# Changing a minibinder, one candidate at a time

The target is putative 2'-deoxynucleoside 5'-phosphate N-hydrolase 1, from Archaea.

Target sequence: MRIFFAGSIRGGRSMLPVYIHIVEMLKKQGHEVVSEHVASAGLEKIEARITDEEIFNNDVGFIDECECLVADVTIPSIGVGYEVGYAVSRSKHVLCVYREDAKVSAMVRGNKLVISVSYKNMEELEKMLALHLQSKIK

Starting binder: NSEEVERFIELAAEALETAEDPEGLFRLFNRSLDAYSEEDGAFSEEEVREIKKRLRKVLEENQ

A model of the two together, with the target as the first chain:
């Protein structure tokens, strides 16, 4: 399945290992991550000199290409919140994951079009990804 | 700051223990740490050095 991954880097730099690991878990489970550059954005960012409009258009373009958006919403982010809302508006499958001690907005947890699940550790996270994304696309 | 470093290491170590390719994941962590500037909320050079050292030890102990 083609997946867009979203996670807040600026507000959650300590969460970066989780985001990288989510992308690797998704690949291990047989998915194509169309936004791999987001989880590895720092690897490409050094040379990037693009406008805010270009960033926005690229971002929504990748979401339009995906079949599913997966977001870690542990760290509150306007950007991630927008990406979730945009994916819903485009009739994408949306899975939000978050650490069990996170305060997650009702805009995510109360949205019936979004699957949102907590995880307590990386093992549970991998199980949740496999459970909620399996058999979506052959 | 030292709390963010400790949390990064804790989460990264847990990920390395779960990963099917821990050495590959460790390399991805290192590339990401090197690529981010402090202006983007990245860790300082000293913090990056400490993180890499401690994660390498975690990787070696899991082998």
């Amino acid at each position: 399945m083609r997946i867009f991954f979203a996670g807040s880097i600026r507000g959650g730099r300590s969460m970066l290992p989780v985001y990288i690991h989510i992308v690797e878990m998704l690949k291990k489970q047989g998915h194509e991550v169309v936004s791999e550059h987001v989880a590895s954005a720092g690897l490409e960012k050094i040379e990037a000199r693009i406008t805010d409009e270009e960033i926005f258009n690229n971002d929504v373009g990748f979401i339009d290409e995906c079949e599913c958006l997966v977001a870690d919403v542990t760290i509150p982010s306007i950007g991630v919140g927008y990406e979730v809302g945009y994916a819903v508006s485009r009739s994408k499958h949306v899975l939000c994951v978050y650490r069990e001690d996170a305060k997650v907005s009702a805009m995510v947890r109360g949205n019936k079009l979004v699957i949102s699940v907590s995880y307590k550790n990386m093992e549970e996270l991998e199980k949740m990804l496999a459970l909620h994304l399996q058999s979506k696309i052959k | 700051n030292s709390e963010e470093v400790e949390r990064f290491i804790e989460l990264a170590a847990e990920a390395l223990e779960t990963a099917e390719d821990p050495e590959g994941l460790f390399r991805l962590f290192n590339r990401s740490l090197d690529a981010y500037s402090e202006e983007d909320g990245a860790f300082s050079e000293e913090e990056v050095r400490e993180i890499k050292k401690r994660l390498r030890k975690v990787l070696e102990e899991n082998q």

All structures and all verdicts on binding here come from computation, and none has been measured.

## Candidate 1: R7Q and Y36H

Q: What happens when the binder takes R7Q and Y36H together?

A: The candidate ranks worse, and the starting design remains the incumbent. Binder Arg7 rests against target Ser14, close to the like-charged Arg99, while binder Tyr36 lies against target Ile9, Leu16 and Gly42. Histidine may cover that largely nonpolar patch less well, but the candidate cannot be placed reliably, and neither change is tested alone.

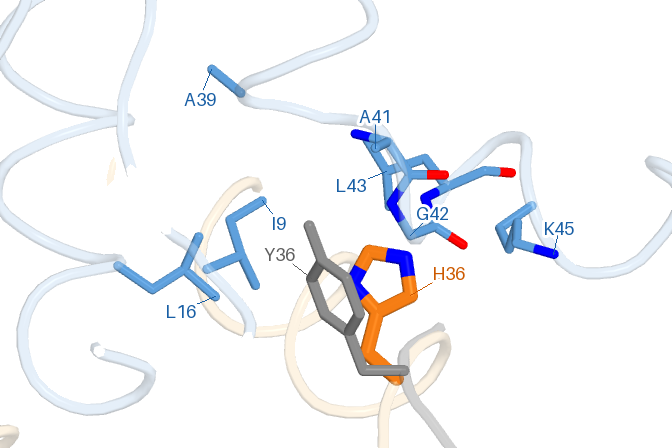
Y36H, overlaid on the earlier design's pose near target Ile9, Leu16 and Gly42, with the old side chain gray, the new one orange and target residues blue. In every panel, a dashed line is a polar contact in that particular model; a bond that most other predictions lack is treated as absent in the text.

## Candidate 2: E14L and L25S

Q: How does the binder fare with E14L and L25S?

A: It ranks far lower, so both are dropped. In the incumbent, Glu14 touches target Asn121 and Met122 and hydrogen-bonds to the Met122 backbone, and Leu25 leans on target His21. Leucine cannot make that bond, and serine offers little nonpolar surface. Either loss could matter, though the new binding geometry is too uncertain to tell.

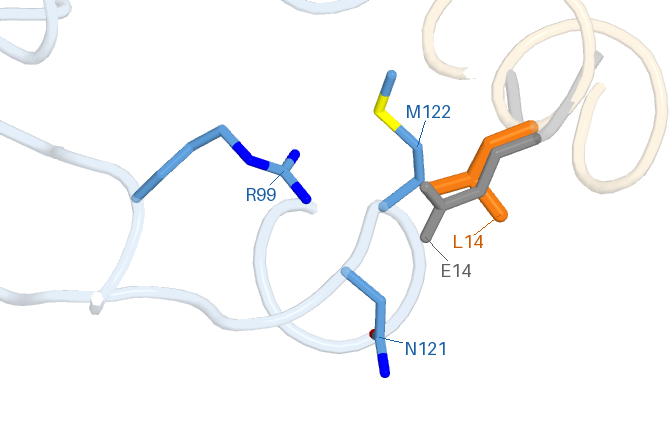
E14L, overlaid on the earlier design's pose beside target Arg99, Asn121 and Met122.

## Candidate 3: E39L

Q: What does E39L do in the binder's second helix?

A: This change is predicted to be beneficial, and the candidate becomes the incumbent. Binder Glu39 only grazes target Arg10, whereas leucine settles against target Ile46. Trading a little-used charge for a hydrophobic contact probably explains the gain. Elsewhere, binder Thr18 picks up a hydrogen bond to target His21.

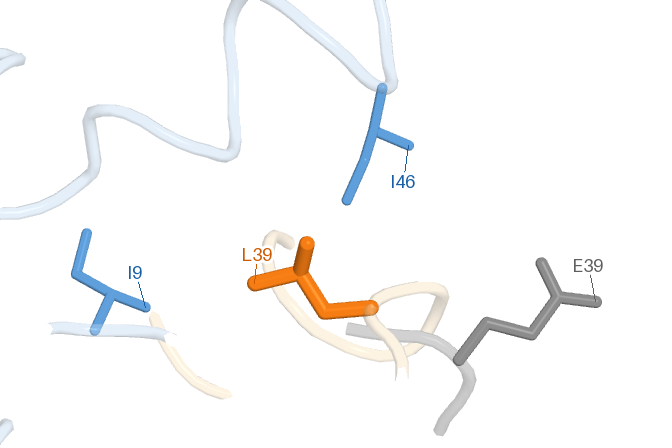
E39L with target Ile9 and Ile46.

## Candidate 4: F8I and Y36R

Q: Where do F8I and Y36R leave the design?

A: Predicted binding is much worse, and the incumbent stays. Phe8, in the binder's first helix, covers target Ser14, Leu16 and Pro17. Binder Tyr36 now meets target Ile9, Leu16, Ser40 and Leu43 and hydrogen-bonds to the backbone from Ala39 to Ala41. No trustworthy pose emerges for the candidate, but removing aromatic rings from both sites plausibly leaves the surface around target Leu16 poorly covered.

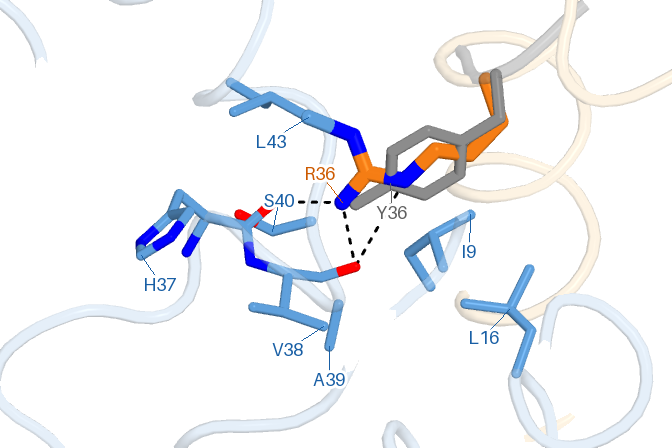
Y36R near target Ile9, Leu16, Ser40 and Leu43.

## Candidate 5: A15V, G24Y and F29W

Q: What is the effect of combining A15V, G24Y and F29W?

A: The combination ranks higher, and all three changes carry forward. Binder Ala15 touches only target His21 in the incumbent, while valine also reaches Val18 and Met122. Binder Tyr24 meets target Glu24, where glycine had no lasting contact, and Trp29 keeps phenylalanine's place against target Pro17 and Ile20. Fuller packing may explain the gain, though no single change can claim it.

Binder Glu14 also gives up its contact with target Asn121 and its hydrogen bond to Met122, forming a salt bridge with Arg99. The bond from binder Thr18 to target His21 disappears.

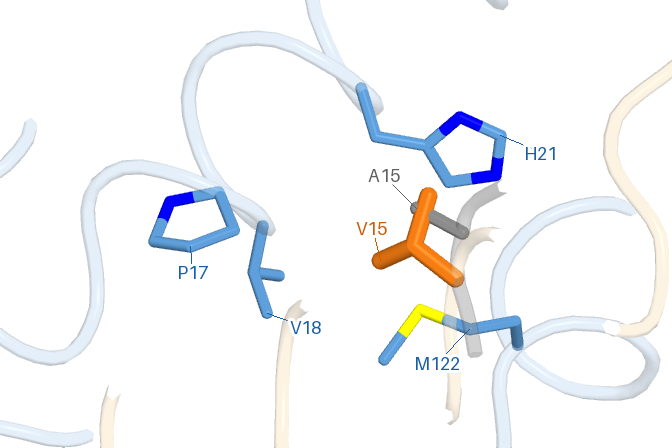
A15V among target Pro17, Val18, His21 and Met122.

## Candidate 6: D40W

Q: How does D40W, late in the second helix, compare with the incumbent?

A: It is predicted to be deleterious and is not kept. Binder Asp40 just brushes target Arg10, while tryptophan spreads over Ile9, Arg10 and Ile46. However, binder Gly41 loses its backbone hydrogen bond to target Arg13. The bulky ring may disturb the adjoining loop, or the negative charge near Arg10 may be missed. Extra contact does not guarantee a higher rank.

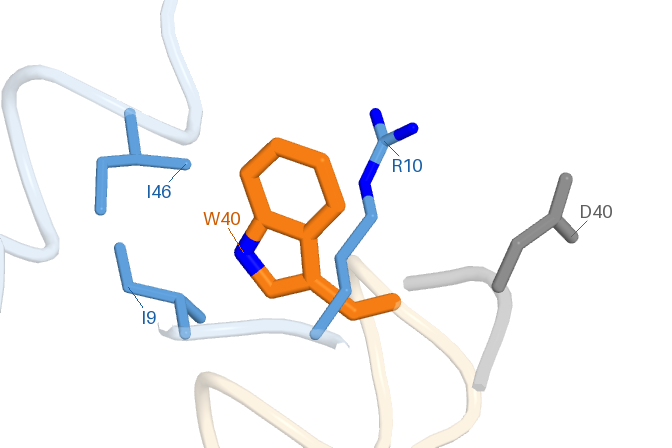
D40W beside target Ile9, Arg10 and Ile46.

## Candidate 7: E14L, W29M and G41R

Q: What follows from E14L, W29M and G41R?

A: The candidate ranks far worse and is set aside. Binder Leu14 cannot keep glutamate's salt bridge with target Arg99 and hardly reaches Met122. Binder Met29 still contacts target Pro17 and Ile20. In the binder's loop, Arg41 only skims target Arg13, without glycine's backbone hydrogen bond. The lost polar links are plausible causes, but their effects cannot be separated.

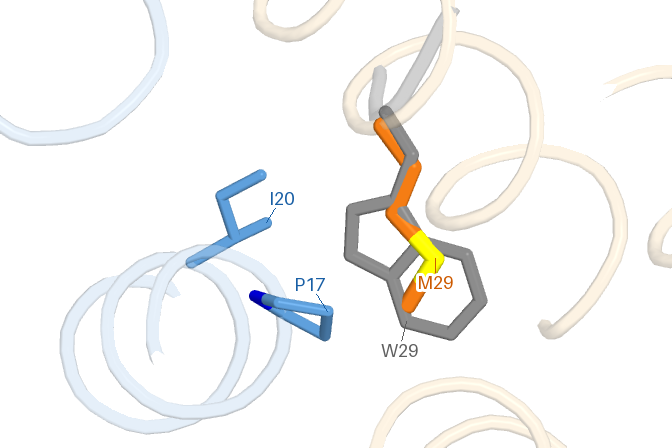
W29M with target Pro17 and Ile20.

## Candidate 8: N1V, E20Q and F43S

Q: How do N1V, E20Q and F43S affect the ranking?

A: It falls sharply, leaving the incumbent in place. The binder's first residue loses a marginal contact with target Arg13. Binder Gln20 makes a hydrogen bond to target Lys28 where glutamate made a salt bridge. Binder Ser43 hydrogen-bonds to target Arg13 where phenylalanine lay against it, and binder Gly41 and Ala42 lose their backbone bonds to that arginine. The ring may help hold this loop in position.

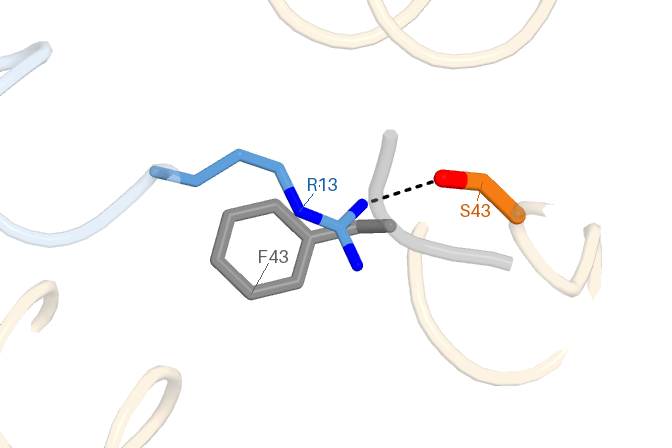
F43S beside target Arg13, with the old binder overlaid on the new pose.

## Candidate 9: T18S and A35E

Q: What do T18S and A35E do as a pair?

A: The binder is predicted to bind better, and this is the new incumbent. Like threonine before it, binder Ser18 only grazes the target, at Met122 and now His21. Binder Glu35 gives up alanine's contact with target Leu43 and finds no consistent partner. Elsewhere, binder Glu4, Leu25 and Leu39 gain contacts with target Arg13, His21 and Leu43, respectively, while binder Gly41 loses its bond to Arg13. The changed residues' own contacts do not explain the improvement.

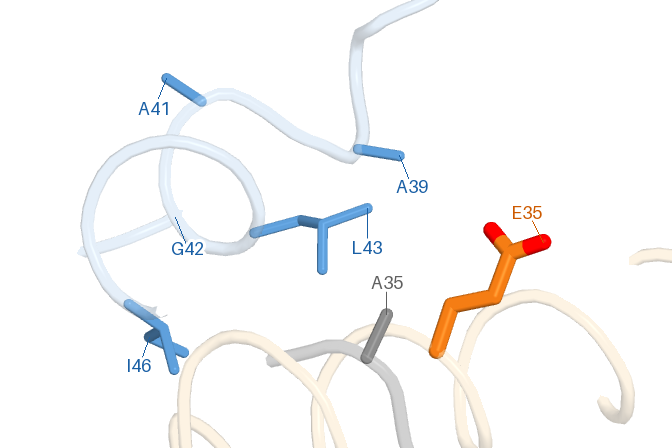
A35E near target Ala41, Gly42 and Leu43.

## Candidate 10: E4L

Q: What does E4L do near the start of the first helix?

A: Made alone, it is predicted to be deleterious, so glutamate stays. Binder Glu4 both touches target Arg13 and forms a salt bridge with it. Leucine touches Arg13 and Ser14 but has no charge to offer, and binder Leu39 loses contact with target Leu43. The charge pairing appears to be worth more than the added nonpolar contact.

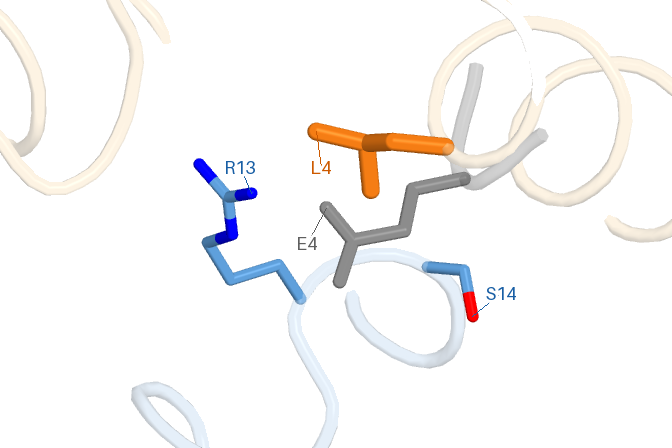
E4L with target Arg13 and Ser14.

## Candidate 11: Y24K and A42I

Q: How does the design respond to Y24K and A42I?

A: It ranks better, and both changes join the incumbent. Binder Tyr24 has by now only a faint contact with target Glu24, whereas lysine forms a salt bridge with it. Binder Ile42 retains alanine's backbone hydrogen bond to target Arg13 and adds packing against Ile9 and Arg13. Either could help, and together they seem to outweigh a lost salt bridge between binder Asp40 and target Arg10.

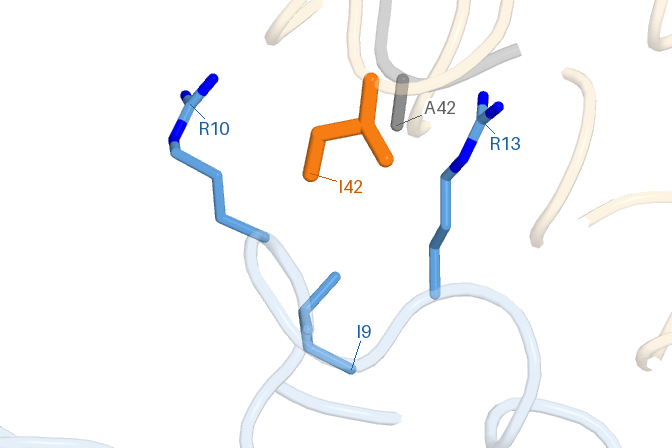
A42I beside target Ile9, Arg10 and Arg13.

## Candidate 12: E14K and I42Y

Q: What comes of E14K with I42Y?

A: The candidate ranks much lower and is discarded. Its placement on the target is uncertain, so any explanation rests on the incumbent's contacts. Lysine puts a positive charge where binder Glu14 pairs with target Arg99, which could turn attraction into repulsion. Tyrosine may also fit poorly where binder Ile42 meets target Ile9 and Arg13.

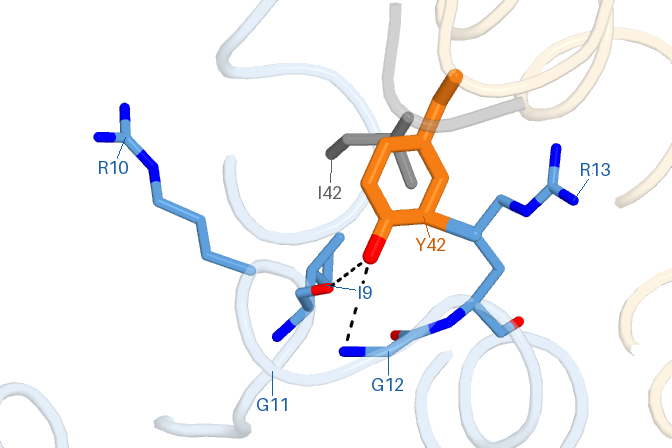
I42Y near the target stretch from Ile9 to Arg13.

## Candidate 13: E14Q, L28K and I42F

Q: Where does a candidate with E14Q, L28K and I42F rank?

A: Far below the incumbent, so none of these is kept. Binder Gln14 loses the salt bridge and makes only glancing contact with target Arg99 and Met122. Binder Lys28 keeps leucine's contacts with target Ile20 and Glu24 and pairs with the latter's charge, but sits near the positive target Lys27. Binder Phe42 keeps isoleucine's contacts and adds target Leu16, which binder Phe43 loses.

Every candidate that replaces binder Glu14 ranks far worse, which suggests that the acid matters, although other changes accompany it each time.

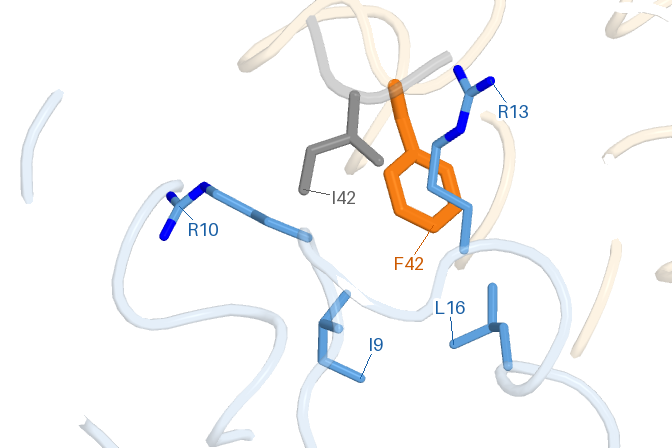
I42F among target Ile9, Arg10, Arg13 and Leu16.

## Candidate 14: K24R, I42L and E47K

Q: What is the result of K24R, I42L and E47K together?

A: The binder is predicted to bind much worse, and the incumbent holds. Binder Arg24 preserves the salt bridge with target Glu24. Binder Leu42 still touches target Arg13 but loses Ile9 and the backbone hydrogen bond. In the third helix, Lys47 abandons glutamate's salt bridge with target Arg13. Binder Glu4 loses its own bridge to that arginine, although Asp40 gains one. This reshuffling around target Arg13 is a likely source of the drop.

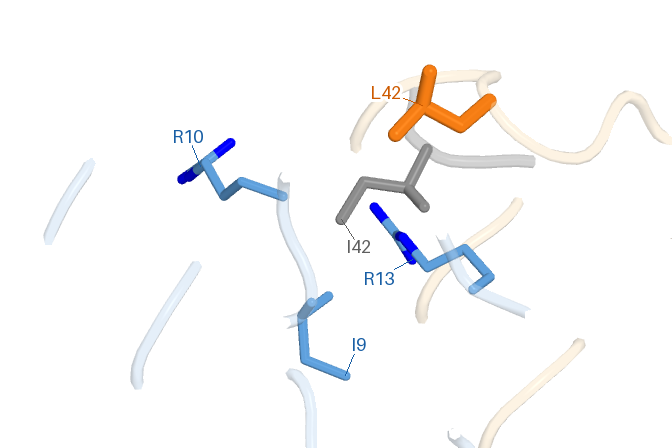
I42L beside target Ile9, Arg10 and Arg13.

## Candidate 15: S18A

Q: What does S18A do on its own?

A: It ranks worse, and serine is retained. Binder Ser18 lightly touches target His21 and Met122, while alanine sits more firmly against Met122, and binder Asp40 regains a salt bridge with target Arg10. These contacts do not account for the decline. A small polar side chain may simply suit this site better.

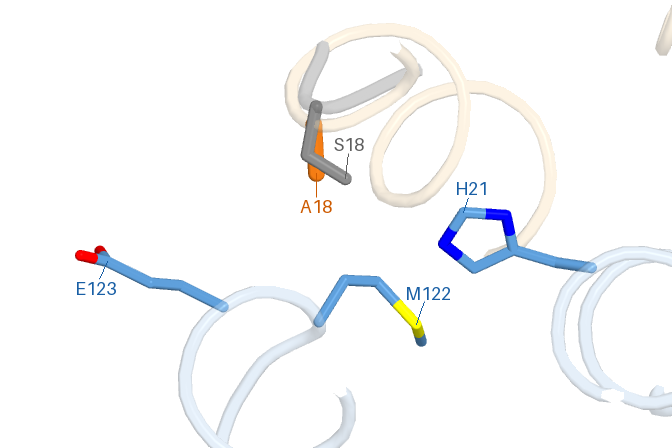
S18A near target His21, Met122 and Glu123.

## Candidate 16: L39T, F43Q and E47W

Q: How does the binder do with L39T, F43Q and E47W?

A: The set is predicted to be strongly deleterious and is dropped. Binder Leu39, now against target Ala41 and Lys45, becomes a smaller threonine touching Gly42 and Lys45. Binder Gln43 loses phenylalanine's contacts with target Arg13 and Leu16, and Trp47 lies against Arg13 without glutamate's salt bridge. Binder Tyr36 also loses its hydrogen bonds to the backbone of target His37 and Val38. Several supports go at once, so no one change can be blamed.

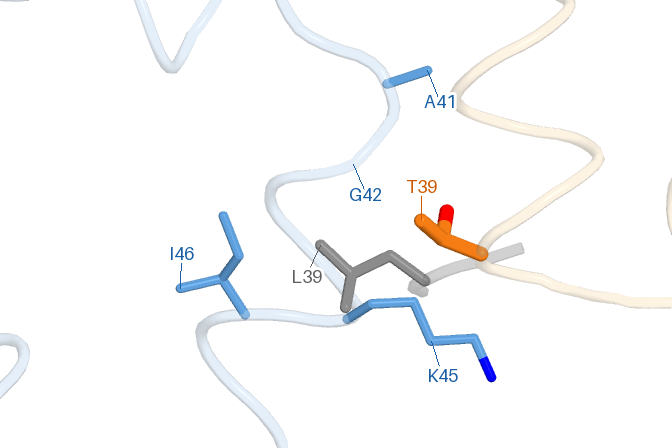
L39T with target Ala41, Gly42, Lys45 and Ile46.

## Candidate 17: N1S, A12G and L28Y

Q: What do N1S, A12G and L28Y do to the design?

A: It ranks far lower, and the incumbent is unchanged. Binder Ser1 loses a slight contact with target Arg13. Without alanine's methyl group, binder Gly12 scarcely meets target Pro17, and glycine can also loosen a helix. Binder Tyr28 keeps target Ile20 but loses Glu24. Hydrogen bonds from binder Trp29 and Tyr36 to the backbone of target Pro17 and His37 disappear too, suggesting a poorer fit across both helices.

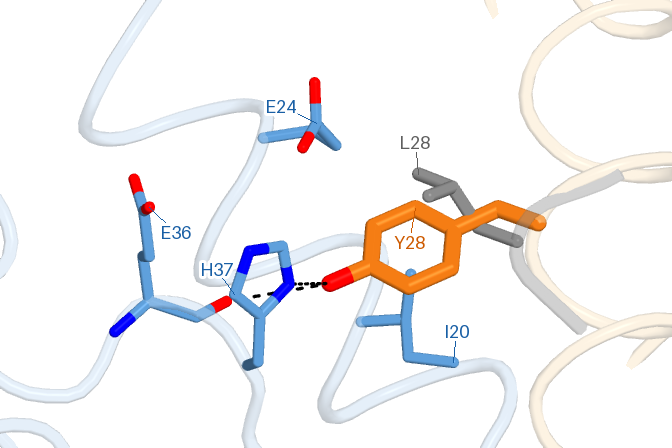
L28Y near target Ile20, Glu24, Glu36 and His37.

## Candidate 18: V15Y

Q: What is the effect of V15Y alone?

A: Predicted binding is far worse, so valine stays. Binder Val15 nestles among target Val18, His21 and Met122, and with tyrosine the complex cannot be modelled with confidence. The site probably has room for a little more than alanine, but not for a large aromatic ring.

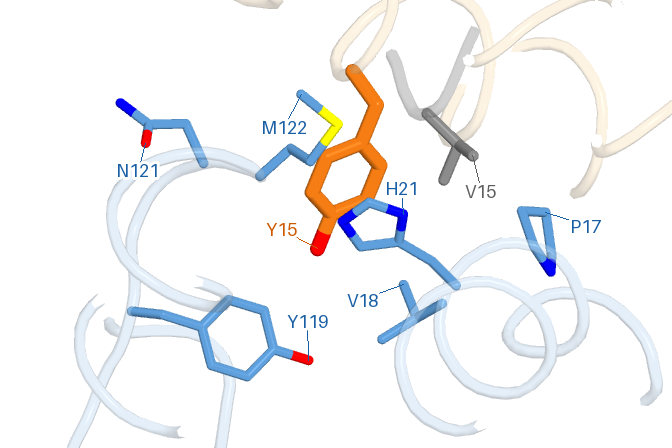
V15Y among target Pro17, Val18, His21 and Met122.

## The final design

The best design overall is candidate 11, which ranks far better than the start and has a confidently predicted interface. It carries A15V, T18S, G24K (by way of tyrosine), F29W, A35E, E39L and A42I.

Final binder: NSEEVERFIELAAEVLESAEDPEKLFRLWNRSLDEYSELDGIFSEEEVREIKKRLRKVLEENQ

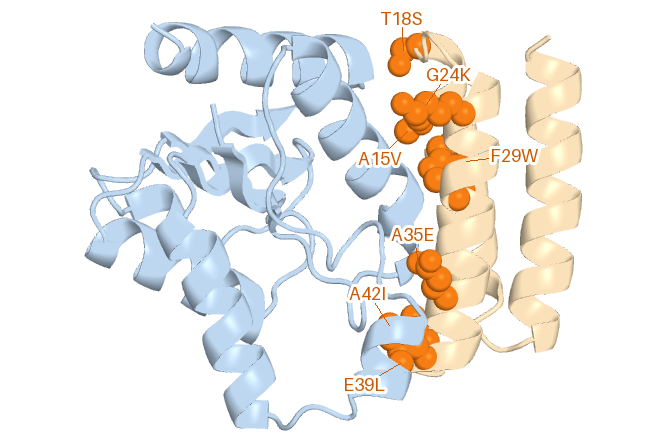
The final complex, with the target pale blue, the binder pale orange and side chains that differ from the start as orange spheres.

## What this target wants from a binder

The predictions favor a nonpolar core over the target helix that holds Leu16, Pro17, Val18, Ile20 and His21. Binder Phe8, Leu11, Ala12, Val15, Leu25, Leu28 and Trp29 supply it, and position 15 appears to need a compact side chain. Binder Tyr36 adds a ring against target Ile9 and Leu16 and hydrogen bonds to the backbone of His37 and Val38. Nearby, the predictions favor leucine at binder position 39, with Ile42 and Phe43 in the loop against target Arg13.

Around this core, they favor complementary charges: binder Glu4 and Glu47 for target Arg13, Glu14 for target Arg99, Glu20 for target Lys28, and Lys24 for target Glu24.

They disfavor removing those acids, replacing the aromatic rings at binder positions 8, 36 and 43, and putting tyrosine at 15, alanine at 18 or tryptophan at 40. The evidence is most direct for positions 4, 15, 18, 39 and 40, each changed alone. The other preferences are inferred from combined changes or from modelled contacts.